# Reshaping a minibinder against an MPN domain protein

A phenylalanine on a β-strand stood out in a binding site otherwise built from helices and loops. It belonged to the target, an MPN domain-containing protein from Pasteurellaceae, whose sequence here may represent a single domain.

Target sequence: MMNALLSYEQQQKLEQAKMLYESVLQETAAIYPNDKSATMSDPCIPALMLKALIGFEEREVFATIFLDNQNREIKTEKLFFGTINESSVYVREIIKMALLCNAAAIIISHNHPSGMIKPSNADHMITRKISEACCLMDIRLLDHIIVSRQDFYSFVESGDLP

The binder was a three-helix miniprotein of 92 residues.

Starting design: PPSIAERLLERLREVSEAFYEIARDLIRISKREGSDNVDPEFIIGFFSSLDHLLARLLAANPGLSRADRRAVARAAFRRVDEKIRELRRLLR

A model of the two together, with the target as the first chain:
Amino acid sequence: MMNALLSYEQQQKLEQAKMLYESVLQETAAIYPNDKSATMSDPCIPALMLKALIGFEEREVFATIFLDNQNREIKTEKLFFGTINESSVYVREIIKMALLCNAAAIIISHNHPSGMIKPSNADHMITRKISEACCLMDIRLLDHIIVSRQDFYSFVESGDLP
Amino acid sequence: PPSIAERLLERLREVSEAFYEIARDLIRISKREGSDNVDPEFIIGFFSSLDHLLARLLAANPGLSRADRRAVARAAFRRVDEKIRELRRLLR
């Protein structure tokens, strides 16, 4: 986080970036107004969002996207920090938050600072454990997405989701 | 005429380069003024908006093939990482 005020010249440069961002967004809205087909069911969409949230973290971070019945984002939270495995992922905390925000579905995610996106055995084990818990609570686990700085892995896309 | 995927890749290239030039200019101004108001976390946050923008652009184009969405998304992953690494070198 910037802890000092930006100079006038720097503020002008940031305004240029904001205008460019809004211009590109407006182009899209003008071409494809109100098309809301199931965006979170395609792994590329959550992968980009999750990369923005955790893809550059220097340690492993586990995050969850909580979704409504129409697979729209309710919220996204970073839940666990440090090496991600069965002992550091608390399924009860994931389920508690899903119930508190009335999520019908979730996407789980973590990053690999190393850049390798292939899931480890621990990644498969936590995915199975979370899948079982979601099934018992009638919450759909839509995917597990691993992000790095240059790529992503989707359990659904790879046929690995339990 | 170019496909939707080709147009998105071209826009990604244009926007990422413009963002890079703005970020580089912010670093240069900071060094010229002797200030320390631009750091690596600011650069990462600045470029994170590009990832969100692309996610929205892909969501708005549901007619794109699965392969095309993959190509565009992976191009974004690589391009943003390359630009952030280049800018971090300037901060050292």

Nothing was measured: all structures were computed, and every binding outcome was inferred from them. Each trial made one substitution in the parent, the best design up to that point, and was compared with it.

## 1. H52L

Placing H52L in the binder's second helix was predicted to be advantageous. The histidine had rested against target A52, and the leucine kept that contact while also reaching target M49. Both neighbours are nonpolar, so a hydrocarbon side chain probably suited them better than a polar ring. Although binder L26 lost touch with target L14, this design became the parent.

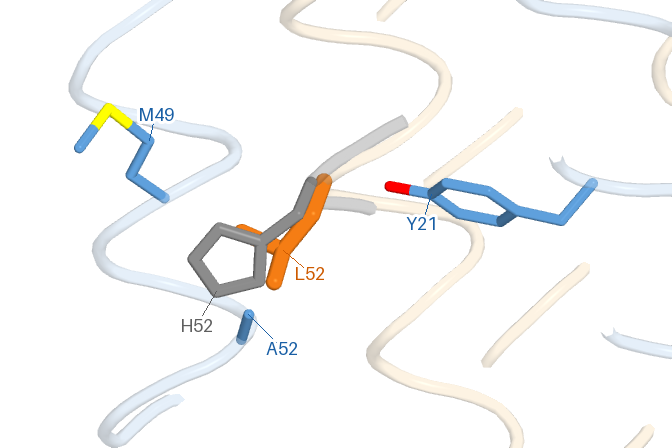
H52L beside target Y21, M49 and A52, with the old side chain in gray, the new one in orange and target residues in blue. The close-ups each come from a single predicted structure, whose polar contacts are dashed; the discussion ignores those that don't recur across predictions.

## 2. R74L

R74L, in the third helix, was expected to enhance affinity. The arginine had formed a salt bridge with target D151, whereas the leucine lay against both D151 and the strand residue F152. Nearby arginines took up polar roles: binder R70 gained a salt bridge to D151 and a hydrogen bond to the F152 backbone, and binder R78 bonded to the backbone of target Q150.

The benefit may have come from covering an aromatic ring while a neighbour took over the charge pairing. R74L joined H52L in the parent.

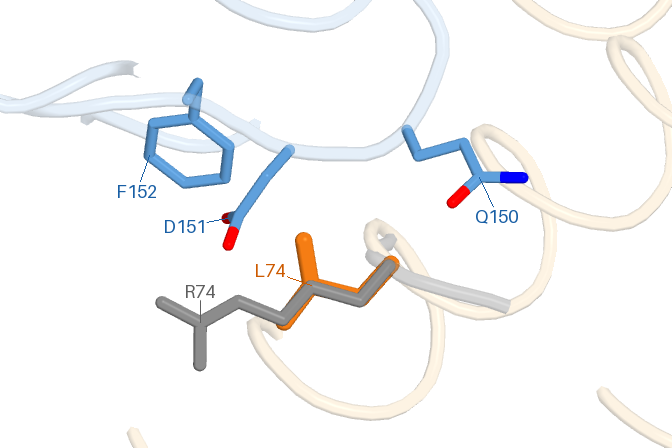
R74L with target Q150, D151 and F152.

## 3. S49H

With S49H in the second helix, the design came out behind in the prediction. The serine had only grazed target Y21, and the histidine merely brushed target A52. Contacts changed farther away too: binder F47 met target A17, but binder L26 lost its backbone hydrogen bond to target Q10, and binder F42 left target L6. The larger ring seemed to unsettle the interface while adding little itself.

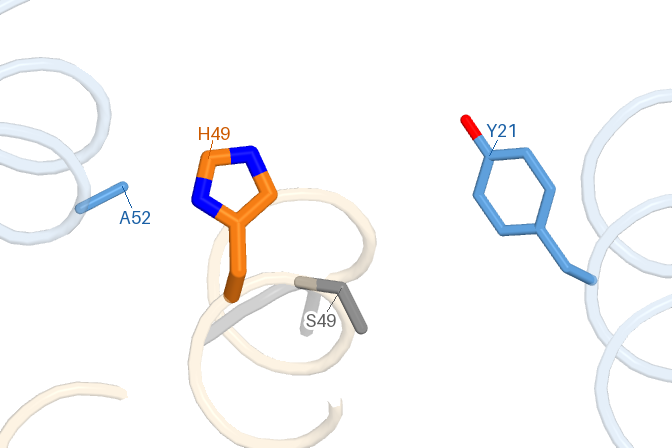
S49H near target Y21 and A52.

## 4. F19Y

F19Y, in the first helix, was predicted to be tolerated, with no clear change. The phenylalanine had sat against target A17, L20 and Y21. Tyrosine kept A17 and L20 and added a hydrogen bond to the A17 backbone, but gave up Y21. The exchange appeared roughly even, and the parent kept F19.

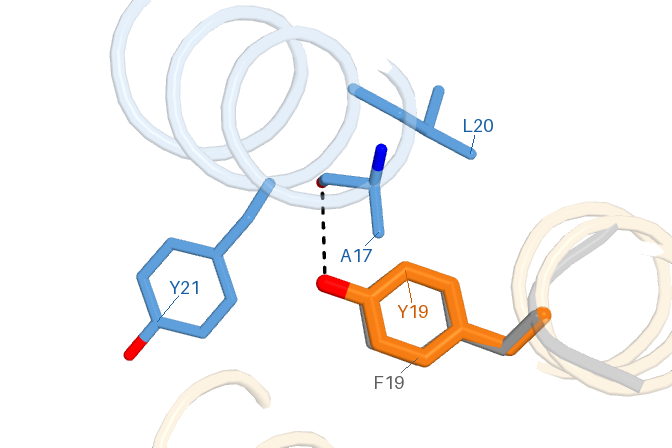
F19Y alongside target A17, L20 and Y21.

## 5. N61H

The substitution N61H, in the loop after the second helix, came out level in the prediction. The parent's asparagine had no consistent partner on the target, while histidine leaned on target Y32. An added ring contact at the edge of the site apparently mattered little, and it was not adopted.

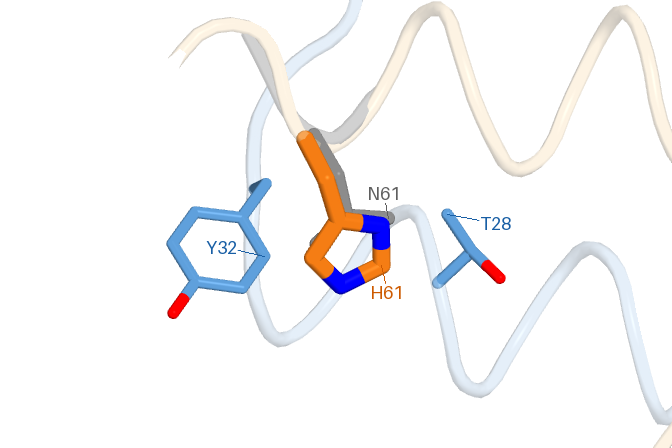
N61H with target T28 and Y32.

## 6. R69L

A predicted loss followed R69L in the third helix. Leucine still touched target D42 but could not reproduce the arginine's salt bridge to it. The hydrogen bonds from binder R70 and R78 to the target backbone also disappeared. Unlike at position 74, no neighbour picked up the abandoned acid, which may explain why the same exchange fared differently.

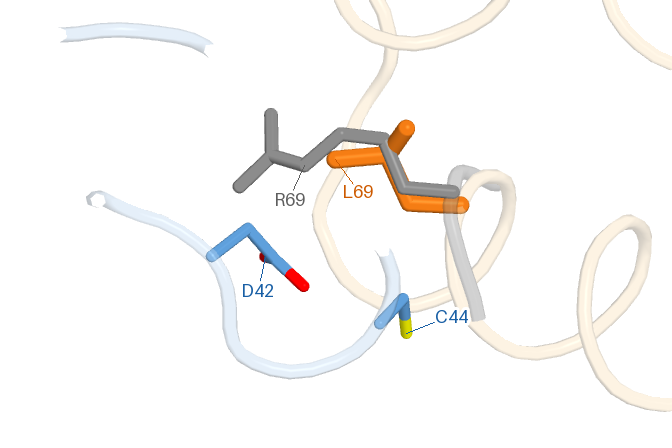
R69L next to target D42 and C44.

## 7. D81I

The design carrying D81I, also in the third helix, was expected to be a far weaker binder. The aspartate had formed a salt bridge with target R149, hydrogen-bonded to target Q150 and touched target F56. Isoleucine retained only a simple contact with R149. Backbone hydrogen bonds linking binder F77 to target K51 and binder R78 to Q150 were lost as well, suggesting that the carboxylate supported a wider polar network.

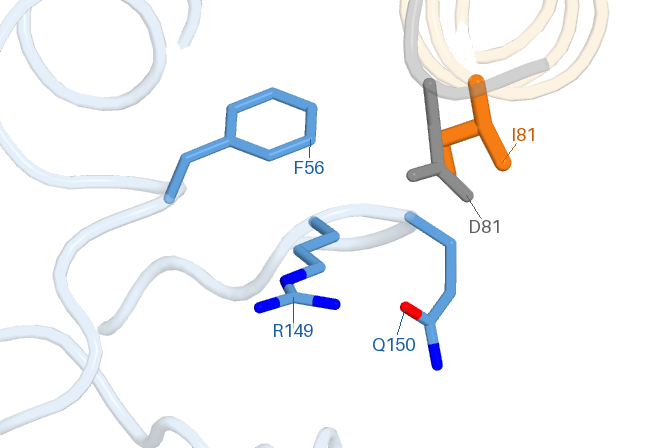
D81I among target F56, R149 and Q150.

## 8. I84V

Shortening a third-helix side chain through I84V left predicted affinity about the same. Valine still met target F56, so either branched hydrophobic residue seemed adequate. Some contacts lapsed elsewhere, including that of binder D81 with F56, at no evident cost. The parent retained I84.

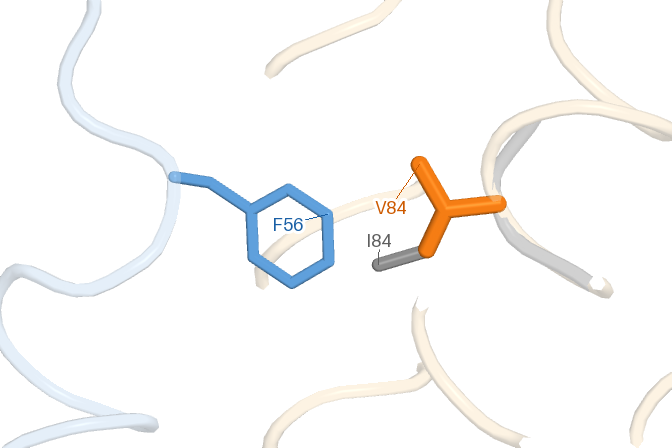
I84V beside target F56.

## 9. A55F

In the second helix, A55F was predicted to be damaging. Alanine had fitted against target L48, but the much larger phenylalanine hardly reached it, and the binder shifted on the target. Binder R11 found a hydrogen bond to target S23, while binder V15 parted from target L20. There was probably no room for a ring in the original arrangement.

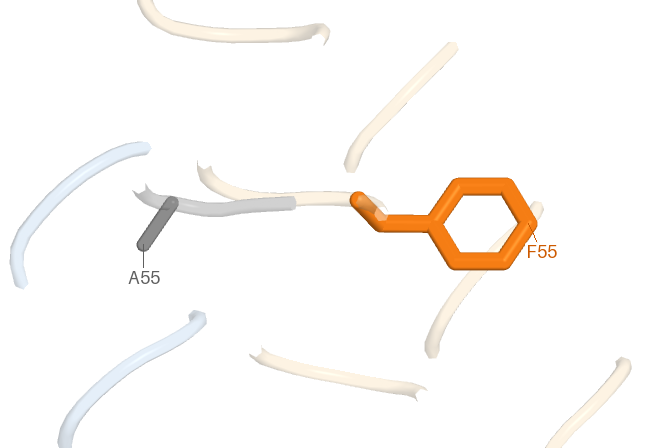
A55F with the old binder laid onto the new pose and no target residue close enough to be drawn.

## 10. V38F

V38F, in the loop between the first two helices, was expected to reduce affinity. Valine had skimmed target L6 and Q10, and phenylalanine engaged both more fully. However, the binder moved, breaking the hydrogen bonds from binder N37 to the target L5 backbone and from the binder L26 backbone to Q10. Closer local packing seemed to come at the expense of the surrounding fit.

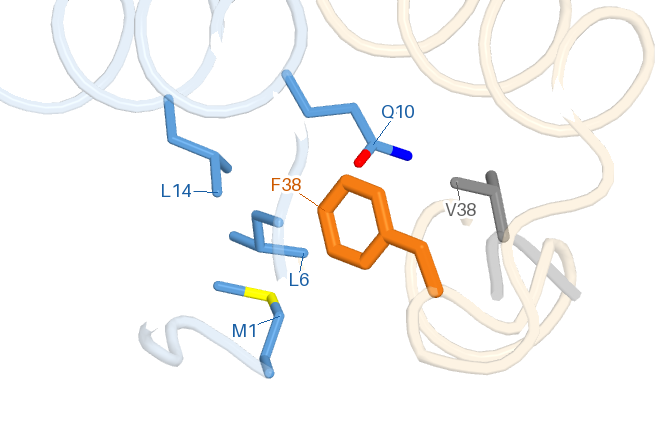
V38F with target M1, L6, Q10 and L14.

## 11. R70L

The third-helix substitution R70L fell behind the parent in the prediction. Arginine had formed salt bridges with target D151 and E157 and a hydrogen bond to the target F152 backbone. Leucine offered only nonpolar contact with target C44 and F152. Binder R66 paired with E157 instead, but this apparently did not replace what R70 had supplied to the acidic patch.

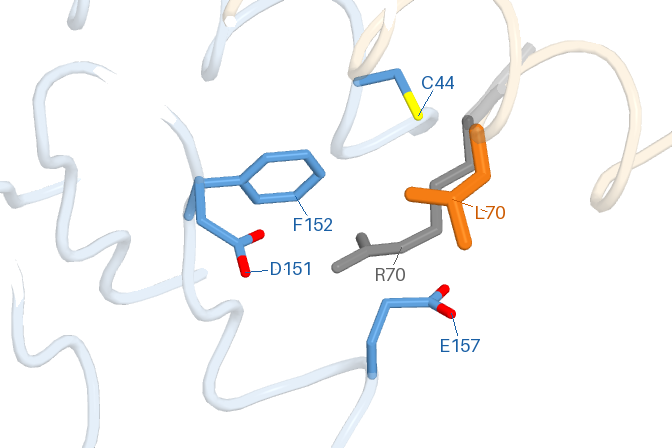
R70L amid target C44, D151, F152 and E157.

## 12. R78L

Two helical turns farther along, R78L gave a predicted loss. Leucine stayed against target Q150, but its side chain could not donate the arginine's hydrogen bond to that residue's backbone. The binder also settled differently, with binder S48 reaching target F56 and binder F42 leaving target L6. The lost bond may have helped to hold the original orientation.

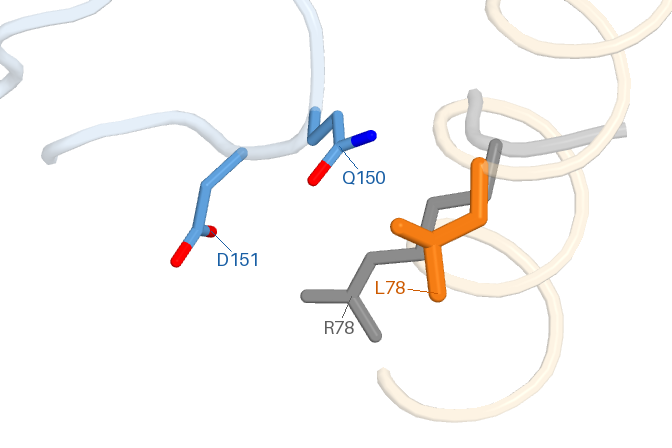
R78L near target Q150 and D151.

## 13. S49Q

S49Q, back in the second helix, was expected to make a weaker binder. In place of serine's faint contact with target Y21, glutamine hydrogen-bonded to the backbone of target A52. Yet, as with histidine, binder L26 lost its bond to target Q10 and binder F42 left target L6. Similar disturbances from two larger residues suggested that small size mattered here.

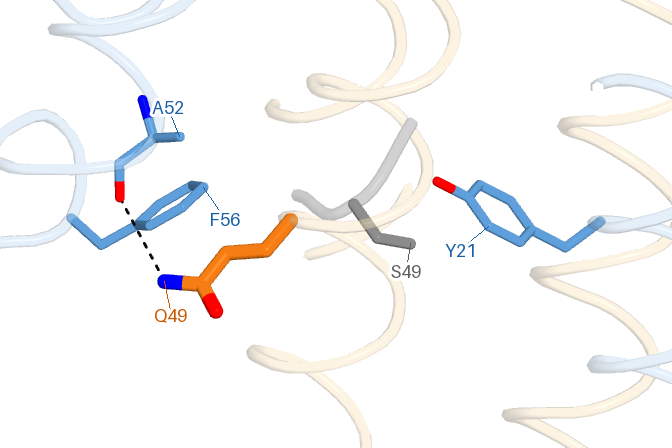
S49Q with target Y21, A52 and F56.

## 14. E33H

At the end of the first helix, E33H was predicted to be damaging. The glutamate had sat near the like-charged target E9, and histidine removed that pairing and touched target S7. The binder nevertheless repositioned, separating binder F42 from target L6 and binder I44 from target F56. The local contacts did not explain the result, though the wider movement may have contributed.

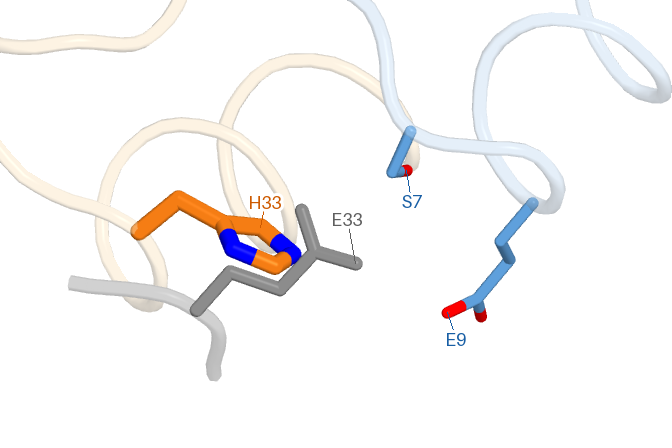
E33H beside target S7 and E9.

## 15. L74F

Enlarging the new third-helix leucine with L74F was expected to reduce affinity. Phenylalanine touched the same target residues, D151 and F152, but binder R70 lost its salt bridge to D151 and its hold on F152. The ring probably crowded out that arginine, and a new salt bridge between binder R66 and target E157 did not appear to compensate.

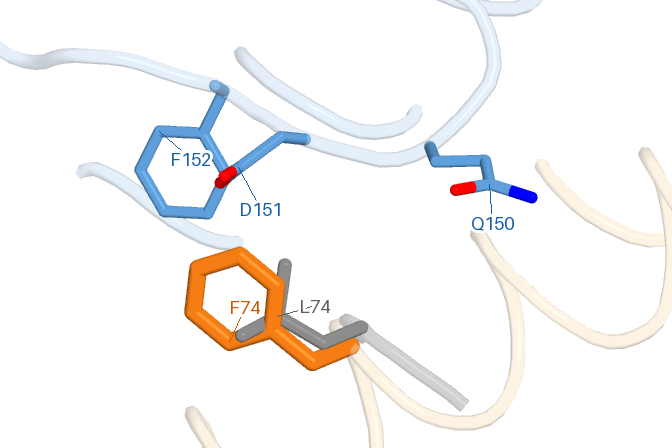
L74F alongside target Q150, D151 and F152.

## 16. R78N

With R78N in the third helix, the design came out behind in the prediction. Asparagine remained in contact with target Q150 but made no hydrogen bond to its backbone, and binder D81 lost contact with target F56. Since leucine had also forfeited that bond, the position seemed to need both a donor group and the length to deliver it.

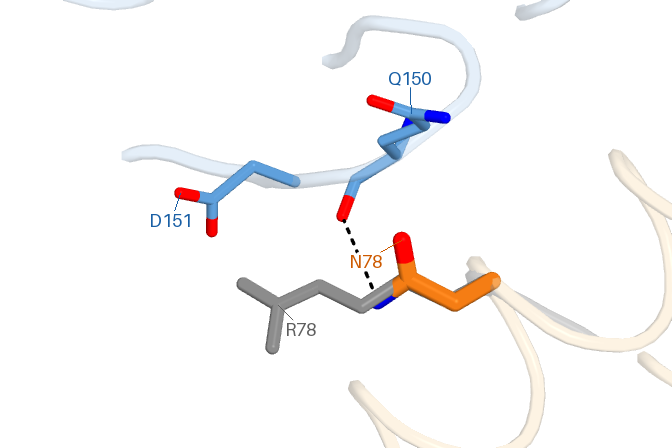
R78N next to target Q150 and D151.

## The resulting design

The best design overall came from trial 2 and carried H52L and R74L. It was expected to be a far stronger binder than the starting design, and its interface was modelled with confidence.

Final design: PPSIAERLLERLREVSEAFYEIARDLIRISKREGSDNVDPEFIIGFFSSLDLLLARLLAANPGLSRADRRAVALAAFRRVDEKIRELRRLLR

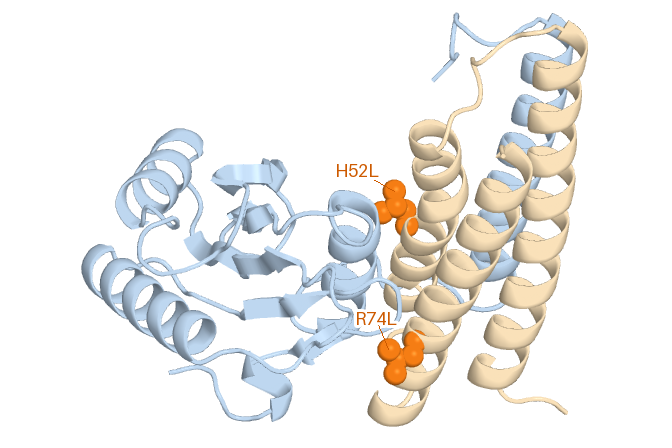
The whole final complex, with the target in pale blue, the binder in pale orange and the side chains that differ from the start as orange spheres.

## What this target wants from a binder

The modelled interface rested on a broad hydrophobic surface. Binder F19, I22, F46, L53 and L57 covered the target helix around A17 and V24, while binder F77 lay between target L48, K51 and F152. Of these, only F19 was varied, so their importance was inferred from contacts.

The predictions favored leucine at binder position 52, against target M49 and A52, and at position 74, against target F152, where it surpassed both arginine and phenylalanine. Around these they favored charged binder residues: R69 for target D42, R70 for target D151 and E157, R78 for the target Q150 backbone and, above all, D81 for target R149 and Q150. Tyrosine at binder position 19, histidine at 61 and valine at 84 were neutral alternatives.

The predictions disfavored replacing those charged residues with hydrophobic ones, adding bulk at binder positions 38, 49 and 55, and exchanging binder E33 for histidine. A new local contact tended to bring no predicted benefit when it displaced the interactions around it.